The target is 1-phosphofructokinase from Microbacteriaceae.

Target sequence: MTPSPAIDWTIGVPEFSFGLVHRAAHELREPSGKGVNVSAALQRAGIPTHAILAAAGDGTEFMARELSALGVPYSFTPGGPVRTNVTLLVDGQPDTKVNTSSQALGAAERAGLADRVRALAAQGADALLTAGSLPPGTDATLHAELVALGRELGLFTAVDSSGPALVAALAAAPDLVKPNAHELAEIVGRELGTLGEVRDAARALRERHGVGCVLVSLGADGALLVDGAGELWAGARPDRVVNAVGAGDATLAGFLAARSDRRNAVRTAVRWGASAVAHPTTLFNVLPAAELDEWCTDTIDWDRPLTPDSE

Starting minibinder: MLRLSEPQLIEAAIVAVRAAKKGDDDKVDEVADRFREEGVSEEQVERFLEIYDLLADIVGVRR

Predicted starting complex, target first:
Amino acid sequence: MTPSPAIDWTIGVPEFSFGLVHRAAHELREPSGKGVNVSAALQRAGIPTHAILAAAGDGTEFMARELSALGVPYSFTPGGPVRTNVTLLVDGQPDTKVNTSSQALGAAERAGLADRVRALAAQGADALLTAGSLPPGTDATLHAELVALGRELGLFTAVDSSGPALVAALAAAPDLVKPNAHELAEIVGRELGTLGEVRDAARALRERHGVGCVLVSLGADGALLVDGAGELWAGARPDRVVNAVGAGDATLAGFLAARSDRRNAVRTAVRWGASAVAHPTTLFNVLPAAELDEWCTDTIDWDRPLTPDSE
Amino acid sequence: MLRLSEPQLIEAAIVAVRAAKKGDDDKVDEVADRFREEGVSEEQVERFLEIYDLLADIVGVRR
């Protein structure tokens, strides 16, 4: 479920100066939104999925065309126009990003999302992911509402969001949350500098809110799983990092794809994340094991410091 | 005057919802009164109560 779907528009220029007219050397437009990216990854792996997009009007024709071309089953529910995320690539410079905003989702739009979830559950869906930022002005409880509905329907419930929306969603006790270390630090109100501090924060979320599983993404340090069976630390490194955009969504998709076995779920999560960053586009092929430096262990040095800024 | 962030208001509402789930229906009012005593604006107290009502409905506490 994607409450704020987007078009990712990447524009490359050899040089950029404020106040001048530039001609793009290349550009790319892709369908986006956390739930959309997860569905695209699952579909490419042959795993059944359905992308729900809260959108109407401008941008929906592009989304429908691109999702159809990817073979991703999808539907639209009431919402605003599709927003655009612009990435400006300047040779030799850090990437610059400009994101537009979506229209707020009111009571009718929230009811439309809930009705679509019920319909898909009745058709045999067994998991619900509610993911991404909420459109400005949308009540922070939307993800919590959908988690509670998913639990009522007997679905496995997952949330990937941040800030107030993630905090509110914890009240509904999702089966899975996937924060990064920065997002987790914000929730607990302190900096996290070691694997042990990440573990303690994730355990506190589980104990306080009844969350089933916390998967903390750690960038180059991999991911830490904290659940009722304990902790697993896993990672994968490709030979070359090309584009980190969507790595978290790929990690989540991999976990969901293999969620029946916790060790395989964490290994698949980090493998898909590493595979995604080795590709220039959001779509990726899972890399063979020979192209990845992988680990998965329950024997963890809790004093191990984190790598700053996940790269 | 004490100004709370939206996450702080949500966390307080979660505490009150958890207490209500365990039968302590007075906790939400105790938290609201403490906010007023600490100088939290009435606007933010009303936002806290609104969040509490929404979350309580979502998790089935008020049934």
């Amino acid at each position: 479920m994607t409450p704020s779907p987007a078009i990712d528009w990447t524009i490359g220029v050899p040089e950029f100066s404020f106040g001048l007219v530039h001609r793009a050397a290349h550009e790319l437009r892709e369908p986006s939104g956390k739930g959309v990216n997860v569905s695209a990854a699952l579909q490419r792996a042959g795993i059944p999925t359905h992308a729900i997009l809260a959108a109407a009007g401008d941008g929906t024709e592009f989304m429908a065309r691109e999702l159809s071309a990817l073979g991703v089953p999808y539907s639209f529910t009431p919402g605003g126009p599709v927003r655009t995320n612009v990435t400006l690539l300047v040779d030799g410079q850090p990437d610059t990003k400009v994101n537009t905003s979506s229209q707020a989702l009111g009571a009718a739009e929230r009811a439309g999302l809930a009705d679509r979830v019920r319909a898909l559950a009745a058709q045999g869906a067994d998991a619900l992911l509610t993911a991404g930022s909420l459109p400005p002005g949308t009540d922070a409880t939307l993800h919590a509402e959908l988690v509670a509905l998913g639990r009522e329907l007997g679905l496995f419930t997952a949330v990937d969001s941040s800030g107030p929306a993630l905090v509110a969603a914890l009240a509904a006790a999702p089966d899975l949350v996937k924060p990064n270390a920065h997002e987790l630090a914000e929730i607990v109100g302190r900096e996290l500098g070691t694997l042990g501090e990440v573990r303690d924060a994730a355990r506190a979320l589980r104990e306080r809110h009844g969350v089933g599983c916390v998967l903390v993404s750690l960038g180059a340090d991999g991911a830490l799983l904290v659940d009722g069976a304990g902790e697993l630390w896993a990672g994968a490194r490709p030979d070359r990092v090309v584009n980190a955009v969507g790595a978290g969504d790929a990690t989540l998709a991999g976990f969901l794809a293999a969620r029946s076995d916790r060790r395989n779920a964490v290994r698949t999560a980090v493998r898909w994340g590493a595979s995604a960053v080795a590709h220039p586009t959001t779509l990726f092929n899972v890399l063979p094991a020979a192209e990845l430096d992988e680990w998965c262990t329950d024997t963890i040095d809790w004093d191990r410091p984190l790598t700053p800024d996940s790269e | 005057m004490l100004r709370l962030s939206e996450p702080q208001l949500i966390e307080a509402a979660i505490v009150a919802v958890r207490a209500a789930k365990k039968g302590d229906d007075d906790k939400v009012d105790e938290v609201a009164d403490r906010f007023r005593e600490e100088g939290v604006s009435e606007e933010q107290v009303e936002r806290f109560l609104e969040i509490y009502d929404l979350l309580a409905d979502i998790v089935g506490v008020r049934r």

All structures and binding effects described here are computed, and it would take experiments to confirm them.

With the substitution P7Q, in the binder's first helix, affinity for the target will probably increase. The starting design has no reliably predicted position on the target, whereas this mutant settles into one, with Q7 lying against the target's V167 and hydrogen bonding to the backbone of its I187. Proline's side chain cannot make that bond, and proline can also strain a helix, so glutamine may help in both respects. The mutant becomes the working design.

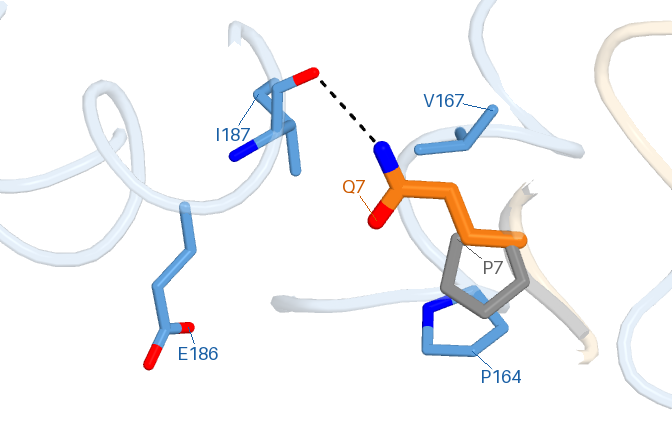
P7Q beside target residues P164, V167, E186 and I187, with the old side chain in gray, the new one in orange and the target's residues in blue. Throughout, dashed lines are the polar contacts of just the one model drawn; a bond that most other predictions lack is treated as absent in the text.

Given Q7W at the same position, predicted binding drops sharply. The binder no longer has a dependable placement, so there are no new contacts to inspect. A plausible reading is that the rigid indole ring is too large for the spot beside the target's V167 and cannot reproduce glutamine's hydrogen bond to I187. The working design keeps Q7.

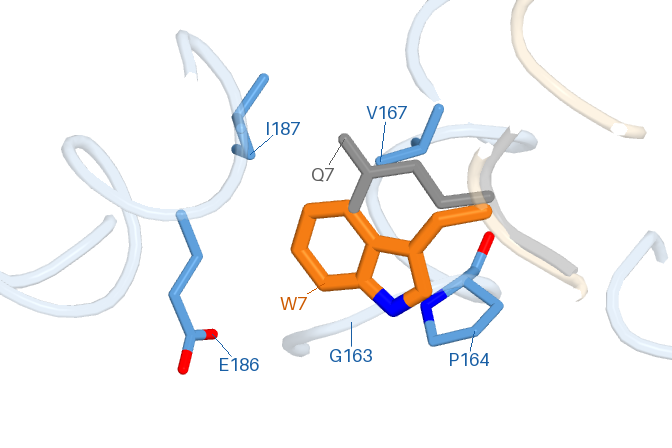
Q7W with target residues P164, V167, E186 and I187.

The V59L mutant, altered in the third helix, behaves as an improved binder in the predictions. Valine only grazes the target's A171 and A172, while leucine, longer by a carbon, rests properly against both. Alanines offer a low, nonpolar surface, and the extra reach probably lets the binder cover it. The neighboring binder residue I58 loses its contact with the target's A144, but the net result is favorable and L59 is carried forward.

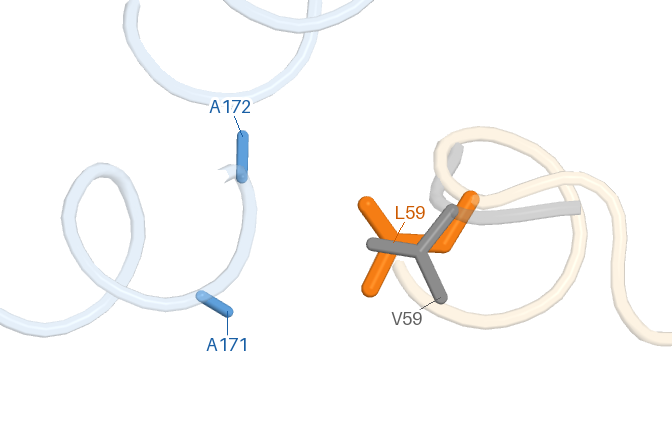
V59L with target residues A171 and A172.

Under I10V, back in the first helix, the computed affinity hardly moves. Isoleucine sits against the target's P164, V167 and A168. The smaller valine keeps V167 and A168 but lets go of P164, which suggests that this position can spare the proline contact. With no clear gain, the working design retains I10.

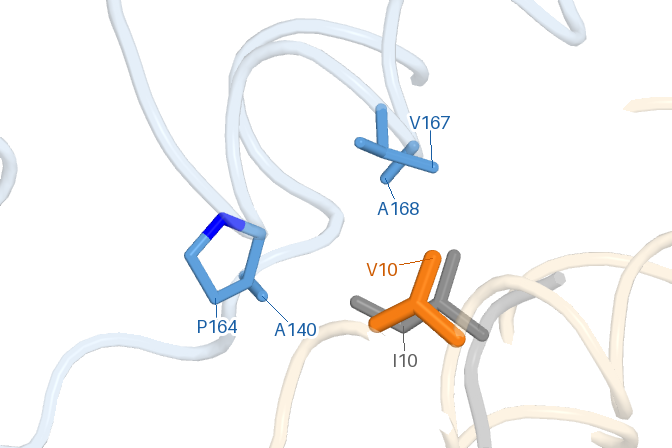
I10V with target residues A140, P164, V167 and A168.

R18H, farther along the first helix, is likely a major setback. Arginine hydrogen bonds to the backbone of the target's R208 and to H209, and it also lies against H209. Histidine manages only a glancing touch on R208. It seems too short to stand in for a long, flexible side chain that carries its hydrogen bond donors at the tip, and R18 stays.

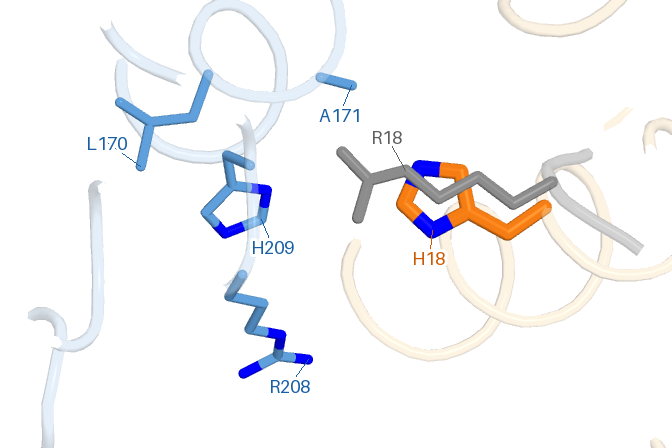
R18H with target residues L170, A171, R208 and H209.

By the model's reckoning, the E6L mutant is a much weaker binder than the working design. E6, near the start of the first helix, leans on the target's P164. With leucine there, the binder shifts on the target: L6 just brushes the target's A140, and the binder's I14 comes away from the target's V167. A more hydrophobic side chain does not guarantee better packing, although the contacts do not reveal why glutamate favors the earlier arrangement. E6 is kept.

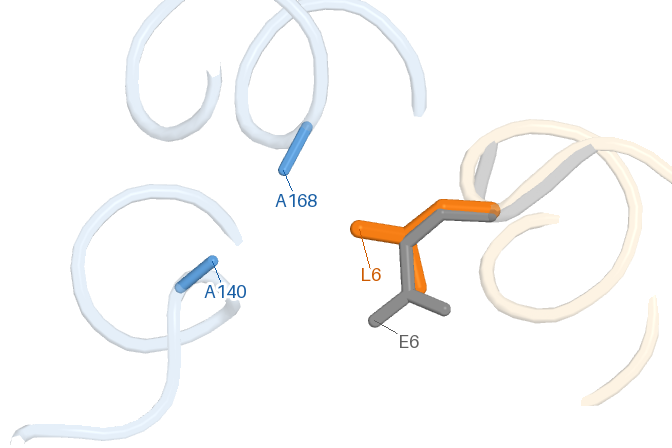
E6L with target residues A140 and A168, with the old binder superimposed on the new pose.

If Q7L and I10Y are made together in the first helix, affinity will probably fall a long way. No trustworthy bound arrangement emerges for this mutant. Leucine cannot supply Q7's side-chain hydrogen bond to the target's I187, and tyrosine may be too bulky where I10 meets the target's P164, V167 and A168. Either substitution or both could be responsible, and neither is adopted.

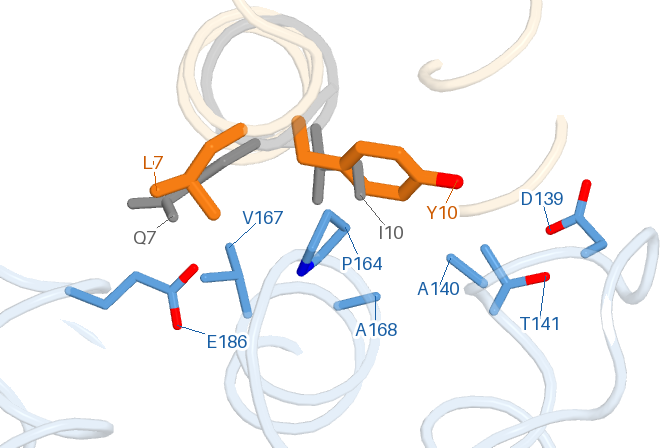
Q7L and I10Y with target residues including T141, P164, V167, A168 and E186.

Modelled binding drops steeply with L55T, in the third helix. Leucine rests on the target's T141, and once threonine replaces it the binder cannot be placed with any certainty. Threonine is shorter, more polar and less comfortable in a helix, so the loss could reflect poorer packing against the target, a less stable binder, or both. The working design holds on to L55.

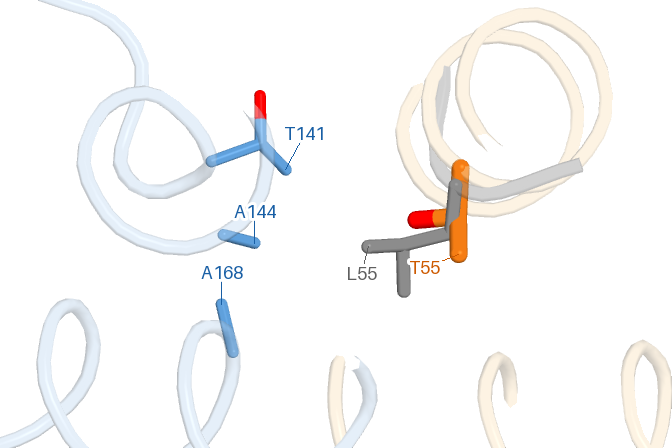
L55T with target residues T141, A144 and A168, with the mutant superimposed on the earlier design's pose.

The L59I mutant comes out of the calculation as a compromised binder. Where leucine covers the target's A171 and A172, isoleucine makes only faint contact with A171, and the binder's I58 regains its contact with the target's A144. This closely resembles the situation with the original valine. Because isoleucine and leucine are the same size, shape is the likely explanation: valine and isoleucine branch next to the backbone, while leucine carries its bulk farther out. L59 remains.

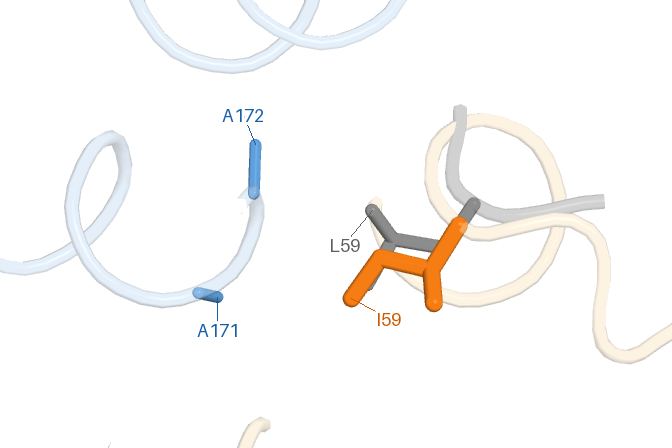
L59I with target residues A171 and A172.

Under L54R, also in the third helix, the expected affinity moves upward. Leucine scarcely reaches the target's D139 and T141, but arginine lies along D139 and forms a salt bridge with it. Elsewhere on the binder, R47 gives up its own salt bridge to D139, and E50 no longer sits close to that like charge. The new arginine does come near the target's positively charged R110, yet pairing with the aspartate apparently outweighs the cost. R54 joins the working design.

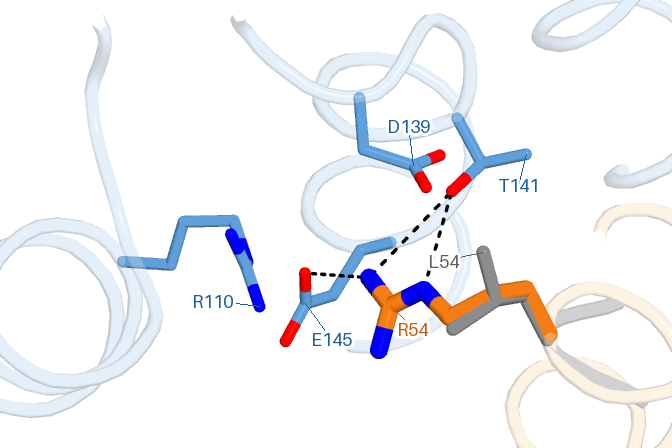
L54R with target residues R110, D139, T141 and E145.

I14V, in the first helix, is likely a large step backward. Isoleucine spans the target's V167 and A171, which lie a helical turn apart, and valine reaches only A171. The same trimming of one methyl group makes little difference at binder position 10, where the contact with V167 survives. The comparison suggests that keeping V167 covered matters a good deal, and I14 stays in place.

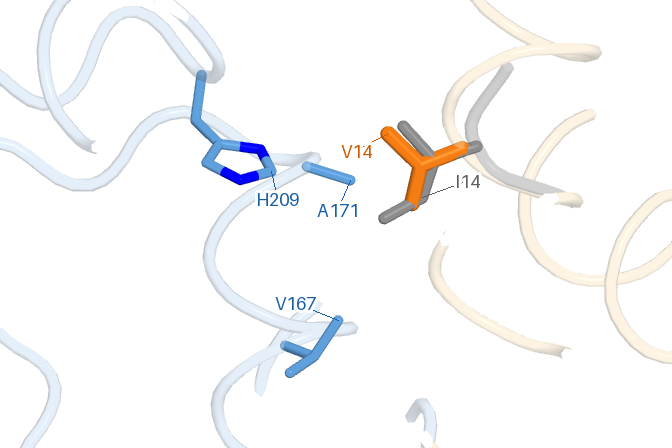
I14V with target residues V167, A171 and H209.

The mutant combining V15D in the first helix with V28P in the second is predicted to bind more strongly than the working design. V15 only skims the target's R208, whereas D15 forms a salt bridge with it. The binder's E11 also gains a salt bridge to R208, and its I14 picks up contact with the target's H209. Position 28 has no consistent contact with the target as either valine or proline. Charge pairing around R208 is an appealing explanation, but neither substitution is tested alone, so the credit cannot be assigned. Both are carried forward.

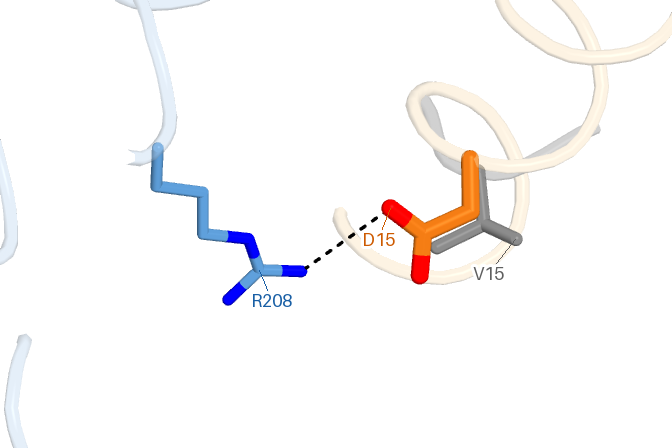
V15D with target residue R208.

With E11W in the first helix and L55Y in the third, affinity will probably decrease greatly. In the working design, E11 touches the target's V167 and pairs with its R208, while L55 sits on its T141. The mutant has no convincing position on the target at all. Losing the negative charge may hurt, as may forcing large aromatic rings into these spaces, but the effects cannot be separated. Neither substitution is kept.

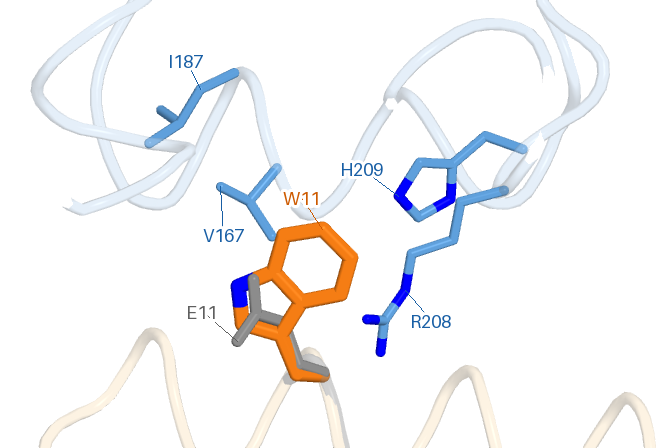
E11W with target residues V167, I187, R208 and H209.

Given I10W, computed binding falls far below that of the working design. Tryptophan keeps isoleucine's contact with the target's A168 but trades P164 and V167 for the loop residues A140 and T141. The binder's E11 also loses both its contact with the target's V167 and its salt bridge to R208. The binder's I58 now reaches T141 and its R18 is no longer near the like charge of R208, but these changes do not compensate. The large ring seems to disturb how the first helix sits, so I10 is retained.

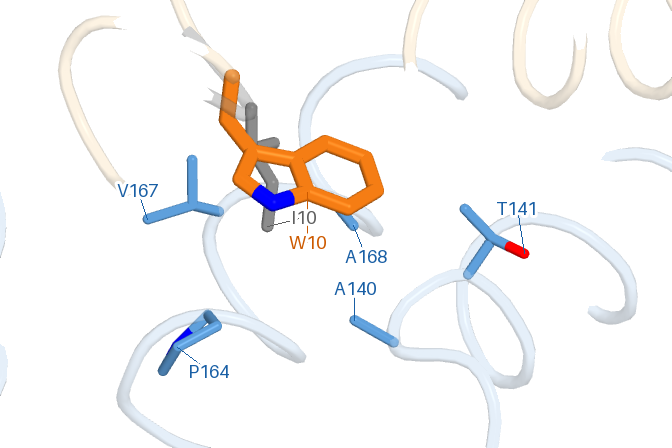
I10W with target residues A140, T141, P164, V167 and A168.

The best design overall carries P7Q, V15D, V28P, L54R and V59L. It is predicted to bind far better than the starting design, and its interface is modelled with confidence.

Final sequence: MLRLSEQQLIEAAIDAVRAAKKGDDDKPDEVADRFREEGVSEEQVERFLEIYDRLADILGVRR

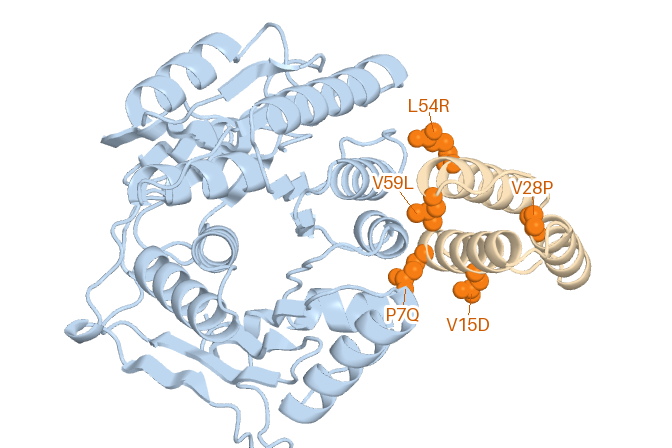
The whole final complex, with the target in pale blue, the binder in pale orange and the side chains that differ from the start as orange spheres.

For this target, the predictions favor a binder that lays medium-sized aliphatic side chains over a nonpolar patch and surrounds them with well-matched polar groups. In the first helix, I10 and I14 cover the target's P164, V167, A168 and A171 between them. Position 10 tolerates valine, while position 14 appears to need isoleucine's reach. Around them, the favored residues are glutamate at 6 against the target's P164, glutamine at 7 to hydrogen bond with the backbone of I187, and arginine at 18 to reach H209 and the backbone of R208. Acidic residues at binder positions 11 and 15 pair with the target's R208, although the evidence for each comes from a double substitution.

In the third helix, the predictions favor arginine at 54, which in the final complex forms salt bridges with the target's D139 and E145, while the binder's I58 also rests against E145. Leucine is preferred at 55, over the target's T141, and at 59, over its A171 and A172. The changes to avoid are shortening the side chains at 14, 18 or 55, putting leucine at 6, and using valine or isoleucine at 59. Large aromatic rings also look unpromising, since every mutant with tryptophan or tyrosine at 7, 10, 11 or 55, alone or alongside another substitution, is predicted to bind far more weakly.